Engineer: The target is a PAS domain-containing protein from Sphingobacteriaceae: MSDEKRNTDDHVVSKDIELLKKAMDASISGIIITDNNQPDNPIIYCNAAFEQIAGYSRAEIIGHNCRFLQKDDRNQPARAQLRQDIAAGKNSVIEIRNYRKDGTLFWNELNVSPIRNNSGGVDYFIGVRMT

The starting nanobody, numbered sequentially, is: EVQLLESGGGLVQPGGSLRLSCAASGRTLSFYAMAWFRQAPGKERELVSEIYYNGRPFYADSVKGRFTISRDNSKNTLYLQMNSLKPEDTAVYYCNAESNGAGNASDYWGQGTLVTVSS

Predicted starting complex, target first:
């Protein structure tokens, strides 16, 4: 491969990535991605809609497991279902009580889906708030 | 397997301080979100404080500014420094280690340590 072709391919890939980020930020649904290859499956991406719904900045969100949105409300049945589905690497559709940074309750109807590598292992999960 | 053993509870006067410890064996704590919960008589167990993989803490509003969670990975131990204790802080305090991912979901609890704040 010539250096010119490789440089052109890198530029095209960078534009595609930028478009995808803009498309995610255009969504009215909150979107997160977690990294299952890191301990405790932390959030590595959130879109603008998620920041607006949760009331946290991106810097406050990245690096946390999603459970922080439940604050001290840890005795709801949806938590157990989500944990079980995530542990099994399955798609999960649940409705769970979450709390904004200011403490106000919101119901989060969440669709969580695994993103698999070529070997069938789970690398990531995507969580989409359903409206 | 992970085993969690809390210590450092006891009787203390209002305004006093205690430091709770949670020693872990079996695996390093760096793979888990670590938390302190408490349960007062007749009440549900409630979250007190949590520390995530990246070191960020969370505190329940009732303890914020008075309690400090920390972790010493070299000793595989979680701590809770409790200052300005109030009678309302009287409870059994539990250590929790949680992981929530495919292939390694887990939820471990210690046996608890009693904290009594009374004059």
């Amino acid at each position: 491969m010539s250096d010119e072709k490789r440089n052109t391919d890198d530029h095209v890939v960078s534009k595609d990535i930028e478009l995808l980020k803009k498309a995610m930020d255009a969504s009215i649904s909150g979107i997160i991605i977690t990294d299952n290859n890191q301990p405790d499956n932390p959030i590595i991406y959130c879109n603008a809609a998620f920041e607006q719904i949760a009331g946290y900045s991106r810097a406050e969100i990245i690096g946390h497991n999603c459970r922080f949105l439940q604050k001290d409300d840890r005795n709801q049945p949806a938590r157990a279902q989500l944990r079980q589905d995530i542990a099994a690497g399955k798609n999960s559709v649940i409705e769970i009580r979450n709390y904004r940074k200011d403490g106000t309750l919101f119901w989060n109807e969440l669709n969580v889906s695994p993103i698999r590598n070529n070997s069938g292992g789970v690398d990531y999960f995507i969580g989409v708030r359903m409206t | 397997e992970v085993q969690l053993l809390e210590s450092g509870g006891g009787l203390v006067q209002p305004g006093g301080s205690l430091r709770l410890s949670c020693a872990a064996s079996g695996r390093t704590l760096s793979f888990y979100a670590m938390a302190w919960f408490r349960q007062a008589p007749g009440k549900e167990r409630e979250l007190v404080s949590e520390i995530y993989y990246n070191g960020r803490p969370f505190y329940a509003d009732s303890v914020k500014g008075r309690f400090t969670i920390s972790r010493d990975n070299s000793k595989n131990t979680l701590y809770l420094q409790m200052n300005s204790l109030k009678p309302e802080d009287t409870a059994v305090y539990y250590c929790n280690a949680e992981s929530n991912g495919a292939g390694n979901a887990s939820d471990y609890w210690g046996q608890g340590t009693l904290v009594t704040v009374s004059s």

Analyst: All structures and binding effects here are model predictions, and experiments might show otherwise.

Engineer: Are the binder mutations N100S, G101A and A102L tolerated without loss of affinity?

Analyst: No, predicted affinity falls. In the original CDR3, Asn100 and Ala102 make backbone hydrogen bonds to target Asp40, Asn41, Asn36 and Ile86. This candidate cannot be placed reliably, so the cause is unclear.

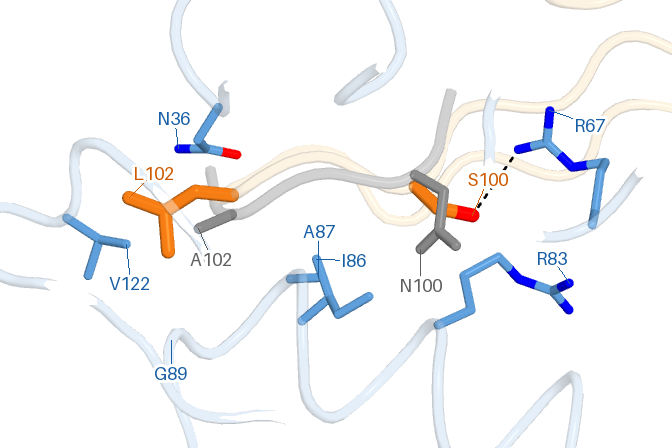
N100S and A102L near target Asn36, Arg83 and Ile86, with old side chains gray, new ones orange and target residues blue. Here and below, any dashes link polar atoms that lie close in one sampled model; the text goes by what most predictions agree on, which may be fewer bonds.

Engineer: Is complex formation favoured or disfavoured by F31G, G101P and G103R?

Analyst: Strongly disfavoured in the prediction, with no dependable pose. Binder Phe31 originally rests against target Pro39, and Gly103 bonds to target Ala87's backbone. Replacing both glycines may restrict CDR3's shape.

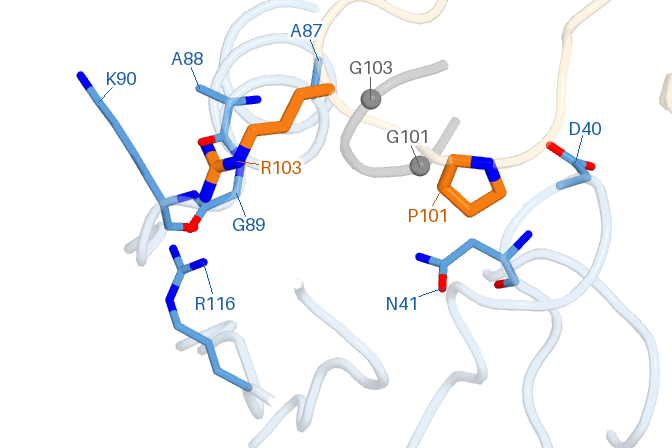
G101P and G103R laid onto the earlier pose, near target Asp40, Asn41 and Ala87.

Engineer: Do Y52F, F58M and D107N improve binding?

Analyst: No, predicted binding is on a par. Binder Phe52 keeps target His64 but loses Phe68, Met58 grazes target Arg74, and Asn107 still touches target Arg83. The starting sequence remains the working design.

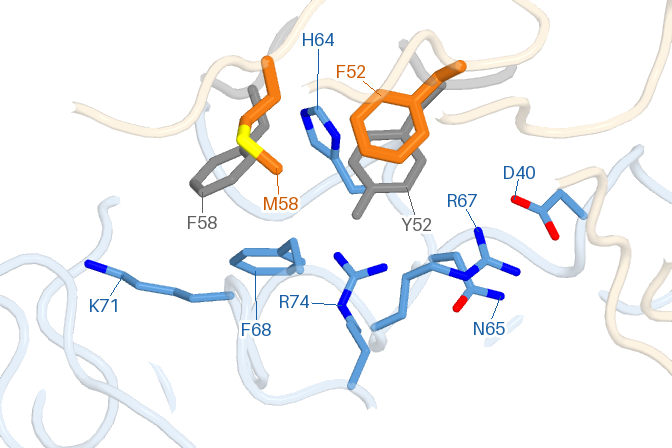
Y52F and F58M near target His64, Phe68 and Arg74.

Engineer: Does binding get worse or better with S30W, Y52K and G101R?

Analyst: Much worse, the prediction says, and no reliable pose emerges. Lysine replaces the binder ring lying against target His64 and Phe68, and the added positive charges may suit this arginine-rich site poorly.

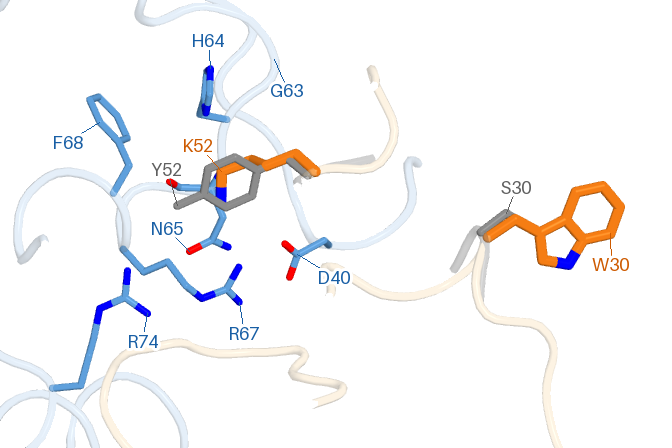
Y52K and S30W laid onto the earlier pose, near target His64, Arg67 and Phe68.

Engineer: Does affinity hold with F31Y, E98Y and N100Y?

Analyst: Yes, predicted affinity is about unchanged. Binder position 98 trades salt bridges with target Arg67, Arg79 and Arg83 for a hydrogen bond to Arg67. The pose shifts, and binder Glu50 reaches target Arg79, perhaps compensating. Nothing is carried forward.

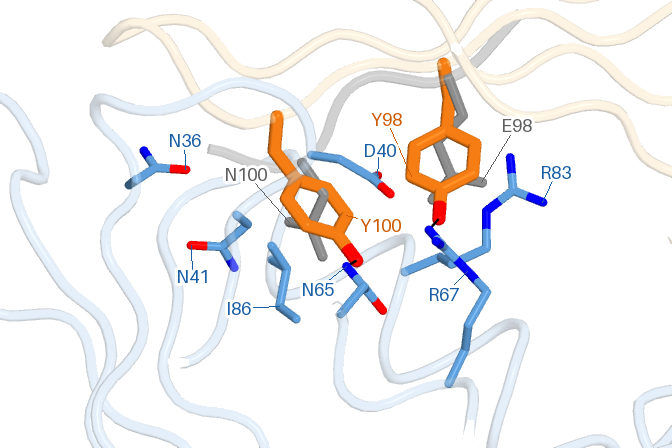
N100Y and E98Y near target Asp40, Arg67 and Arg83, with the old binder laid onto the new pose.

Engineer: Do N100L and G101N favour or disfavour the complex?

Analyst: They favour it in the model. Binder Leu100 keeps contact with target Arg83 and Ile86. Where glycine hardly reached, binder Asn101 hydrogen-bonds to the target loop at Asn36, Gln38 and Asp40. An amide plausibly suits that exposed backbone, though neither mutation is tested alone. Both enter the working design.

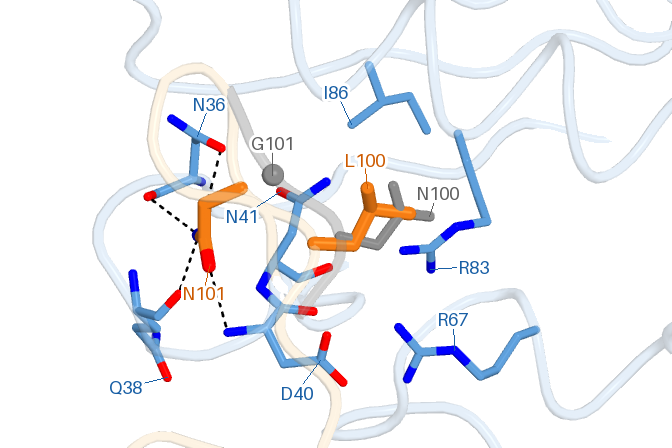
N100L and G101N near target Asn36, Gln38, Asp40 and Ile86.

Engineer: Against that working design, do E98Q, N101S and G103F improve binding?

Analyst: No, predicted binding declines sharply, leaving no trustworthy pose. The binder gives up both the charge facing the target's arginines and the amide bonded to its loop, and either could matter.

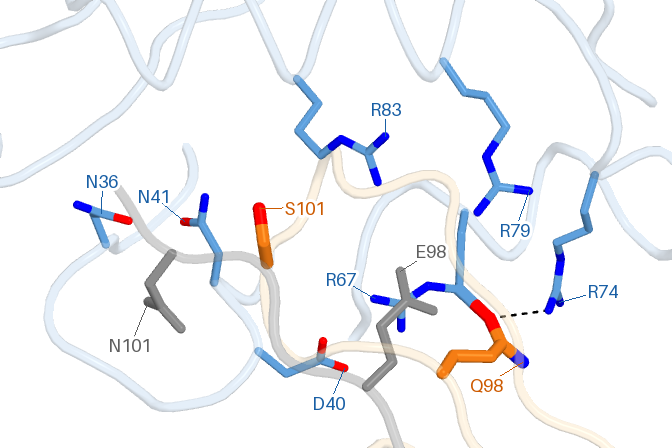
E98Q and N101S near target Asn36, Asp40, Arg67 and Arg83.

Engineer: Is binding worse or better with Y52M, Y53E and D107A?

Analyst: Far worse, by prediction, and the placement is uncertain. The binder's tyrosines had met target His64, Asn65, Gln38 and Pro39. Glu53 might be repelled by nearby target Asp40.

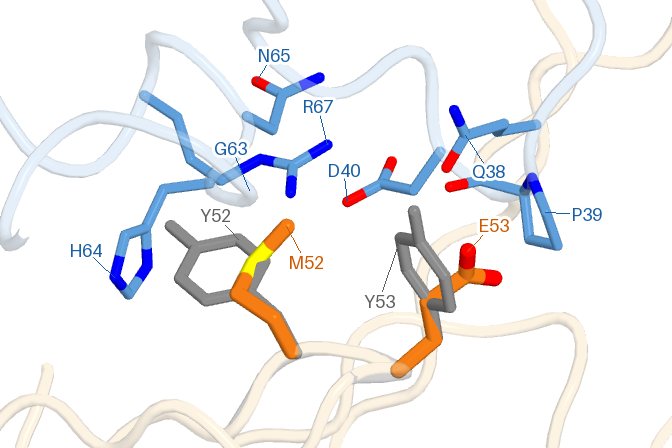
Y52M and Y53E laid onto the earlier pose, near target Gln38, Pro39 and His64.

Engineer: Are F31G, Y52L and A102I tolerated?

Analyst: Yes, and predicted affinity even improves. Binder Ile102 keeps alanine's contacts with target Val122 and Phe125 and also nestles against Asn36 and Gly89, perhaps filling that partly hydrophobic patch better. Binder Leu52 still meets target His64, and Phe31 had little contact left to lose. All three are kept.

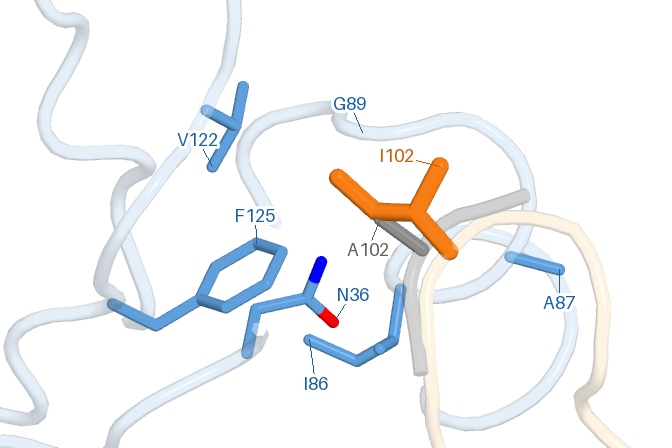
A102I near target Asn36, Gly89, Val122 and Phe125.

Engineer: Is complex formation favoured or disfavoured by Y53W, I102V and D107E?

Analyst: Favoured, as modelled. Binder Trp53 stays against target Pro39 and hydrogen-bonds to its backbone instead of to Gln38. Val102 keeps isoleucine's partners, and Glu107 keeps the salt bridges to target Arg79 and Arg83. Such similar contacts don't explain the gain, but all three join the working design.

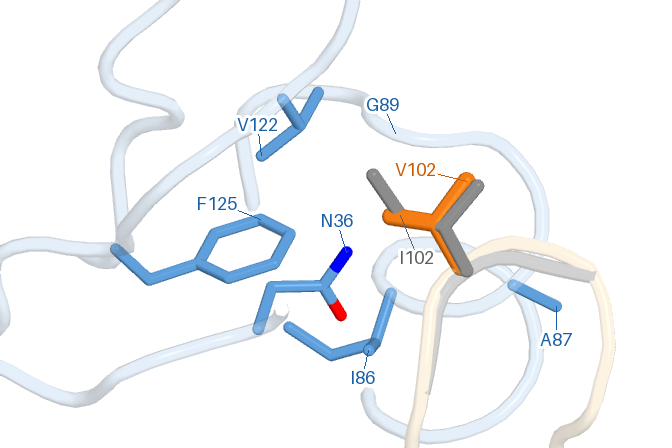
I102V near target Asn36, Val122 and Phe125.

Engineer: Do L100M, G103Y and A105L improve on it?

Analyst: No, predicted binding declines. Binder Leu105 adds contact with target Ile86, but Met100 swaps target Arg83 for Asn65, and Tyr103 bonds to target Val122 instead of Ala87. Binder Asn101 also loses target Asp40, so the extra bulk may displace CDR3.

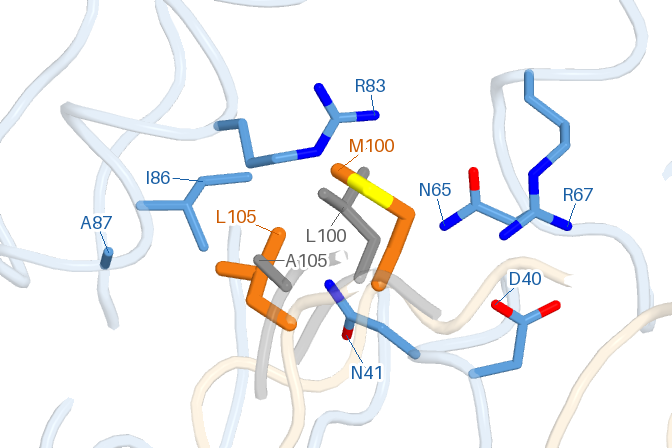
L100M and A105L near target Asn65, Arg83, Ile86 and Ala87.

Engineer: Does binding get worse or better with F58E, E98D and G103A?

Analyst: Better, the model suggests. Binder Glu58 hydrogen-bonds to target His64, where phenylalanine had no stable partner. The shorter Asp98 keeps its salt bridges, and binder Ser99 gains a backbone bond to target Arg83. These may outweigh Ala103 losing target Ala87 and Asn101 losing target Asp40. This becomes the working design.

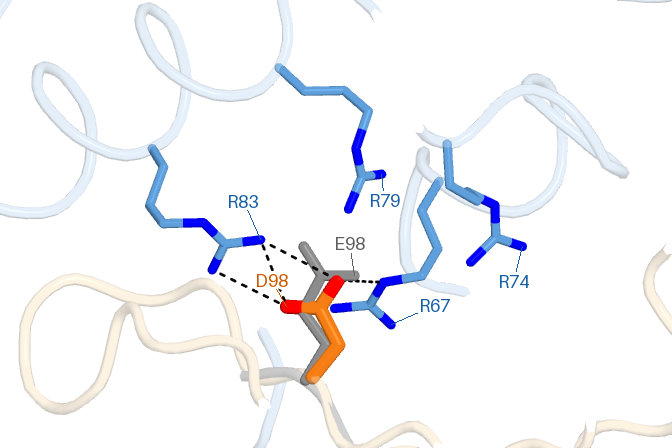
E98D near target Arg67, Arg79 and Arg83.

Engineer: Does affinity hold with D98F, N101P and S106L?

Analyst: No, predicted affinity drops steeply, with no credible pose. Phenylalanine cannot form salt bridges with the target's arginines, and proline cannot donate hydrogen bonds to target Asn36 and Gln38 as Asn101 could.

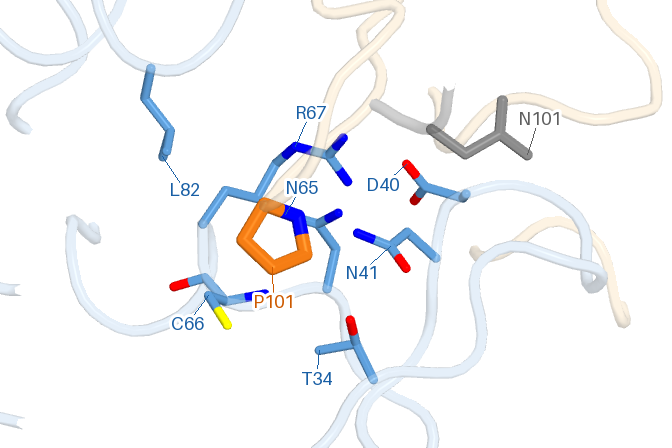
N101P laid onto the earlier pose, near target Asp40 and Asn41.

Engineer: Do D98Y, V102H and A105E favour or disfavour the complex?

Analyst: They strongly disfavour it in the prediction, and the pose is unresolved. Tyrosine at binder 98 appeared earlier without a net loss, so polar replacements beside target Val122, Phe125 and Ala87 may share the blame.

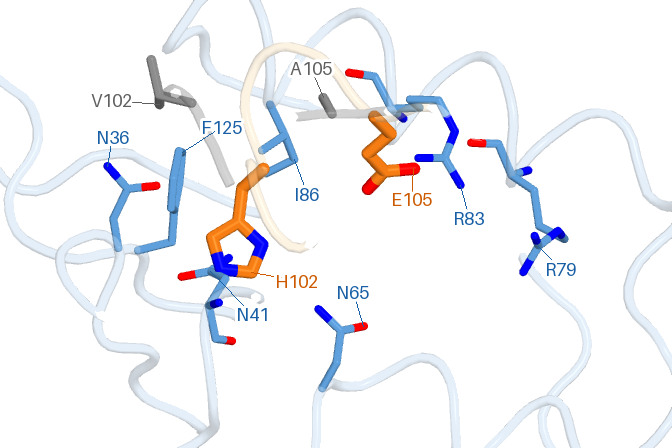
V102H and A105E laid onto the earlier pose, near target Asn36, Arg83 and Phe125.

Engineer: Is binding improved with W53N, R56N and L100P?

Analyst: No, computed binding declines greatly, without a dependable placement. The binder loses its ring against target Pro39 and the arginine bonded to target Ile62. Pro100 may also disturb the backbone bonds to target Asp40 and Asn41.

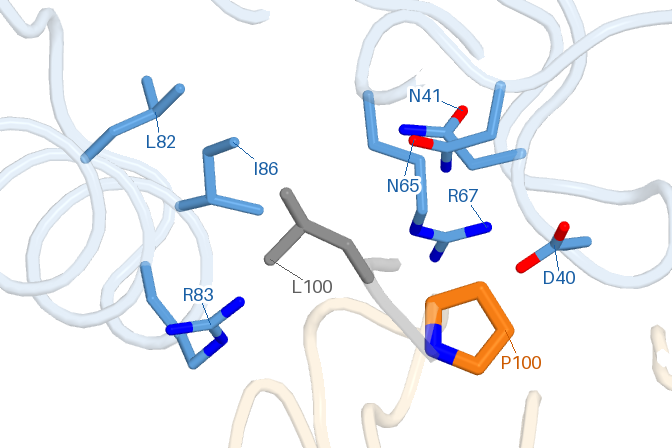
L100P near target Asp40, Asn41 and Ile86.

Engineer: Is binding worse or better with D98E, L100G and A105V?

Analyst: Worse, by prediction. Binder Glu98 keeps the salt bridges and Val105 adds contacts. Gly100 retains the backbone bonds but gives up leucine's fit against helical target residues Leu82, Arg83 and Ile86, a plausible cost. Binder Ser99 also loses its bond to Arg83.

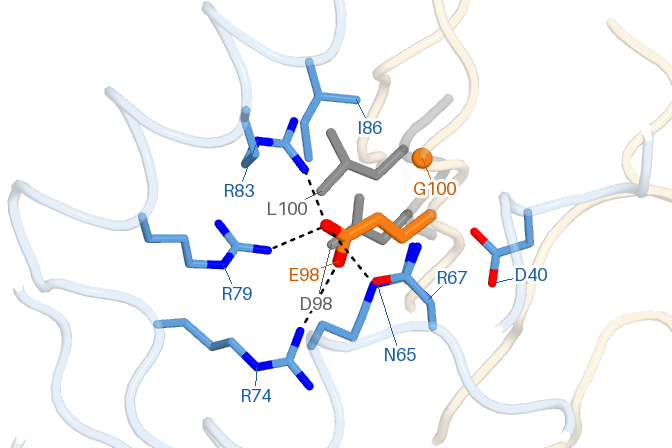
L100G and D98E near target Arg67, Arg83 and Ile86.

Engineer: Are E58Y, V102H and A105F tolerated?

Analyst: No, predicted affinity falls sharply. Binder Tyr58 still bonds to target His64 and Phe105 reaches target Ile86, but His102 leaves target Val122 and Phe125 for Asn37. Losing that hydrophobic contact may matter, as may binder Leu52 parting from His64.

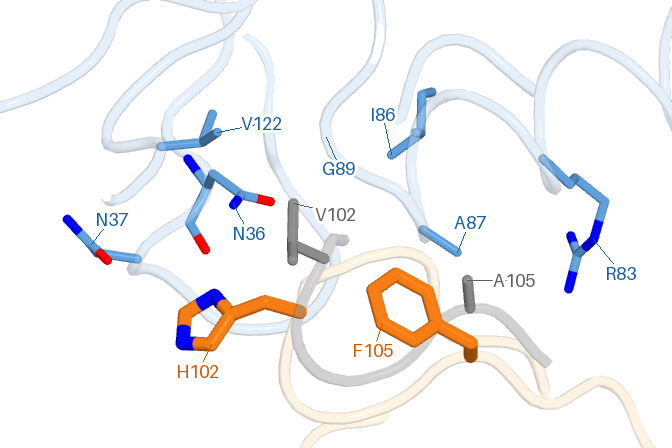
V102H and A105F near target Asn36, Asn37, Ile86 and Val122.

Engineer: Which design comes out best?

Analyst: The working design completed by F58E, E98D and G103A, predicted to bind far better than the start, with a confident interface: EVQLLESGGGLVQPGGSLRLSCAASGRTLSGYAMAWFRQAPGKERELVSEILWNGRPEYADSVKGRFTISRDNSKNTLYLQMNSLKPEDTAVYYCNADSLNVANASEYWGQGTLVTVSS

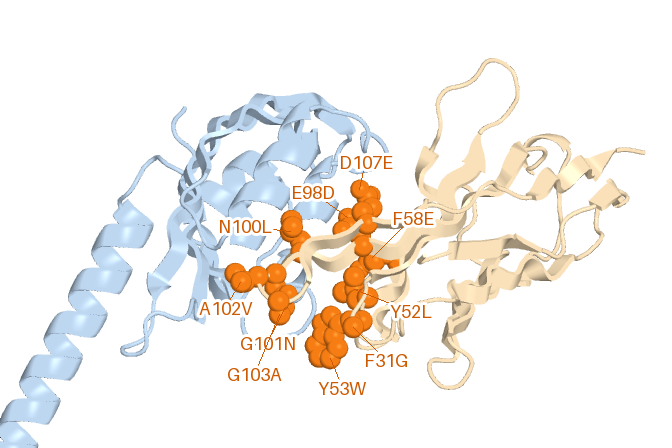
The final complex, target pale blue and binder pale orange, with side chains that differ from the start as orange spheres.

Engineer: What does this target want from a binder?

Analyst: The predictions favour acidic residues at binder 98 and 107, facing the target's arginine cluster of Arg67, Arg79 and Arg83. They favour leucine at 100 against the target helix, asparagine at 101 for the target loop around Asn36, and valine or isoleucine at 102 against target Val122 and Phe125. In CDR2, they favour an aromatic at 53 on target Pro39, with Leu52 and Glu58 meeting target His64.

They disfavour proline at binder 100 or 101, histidine at 102, and anything larger than alanine at 103 or 105. Because mutations always come in groups, each of these preferences is an inference.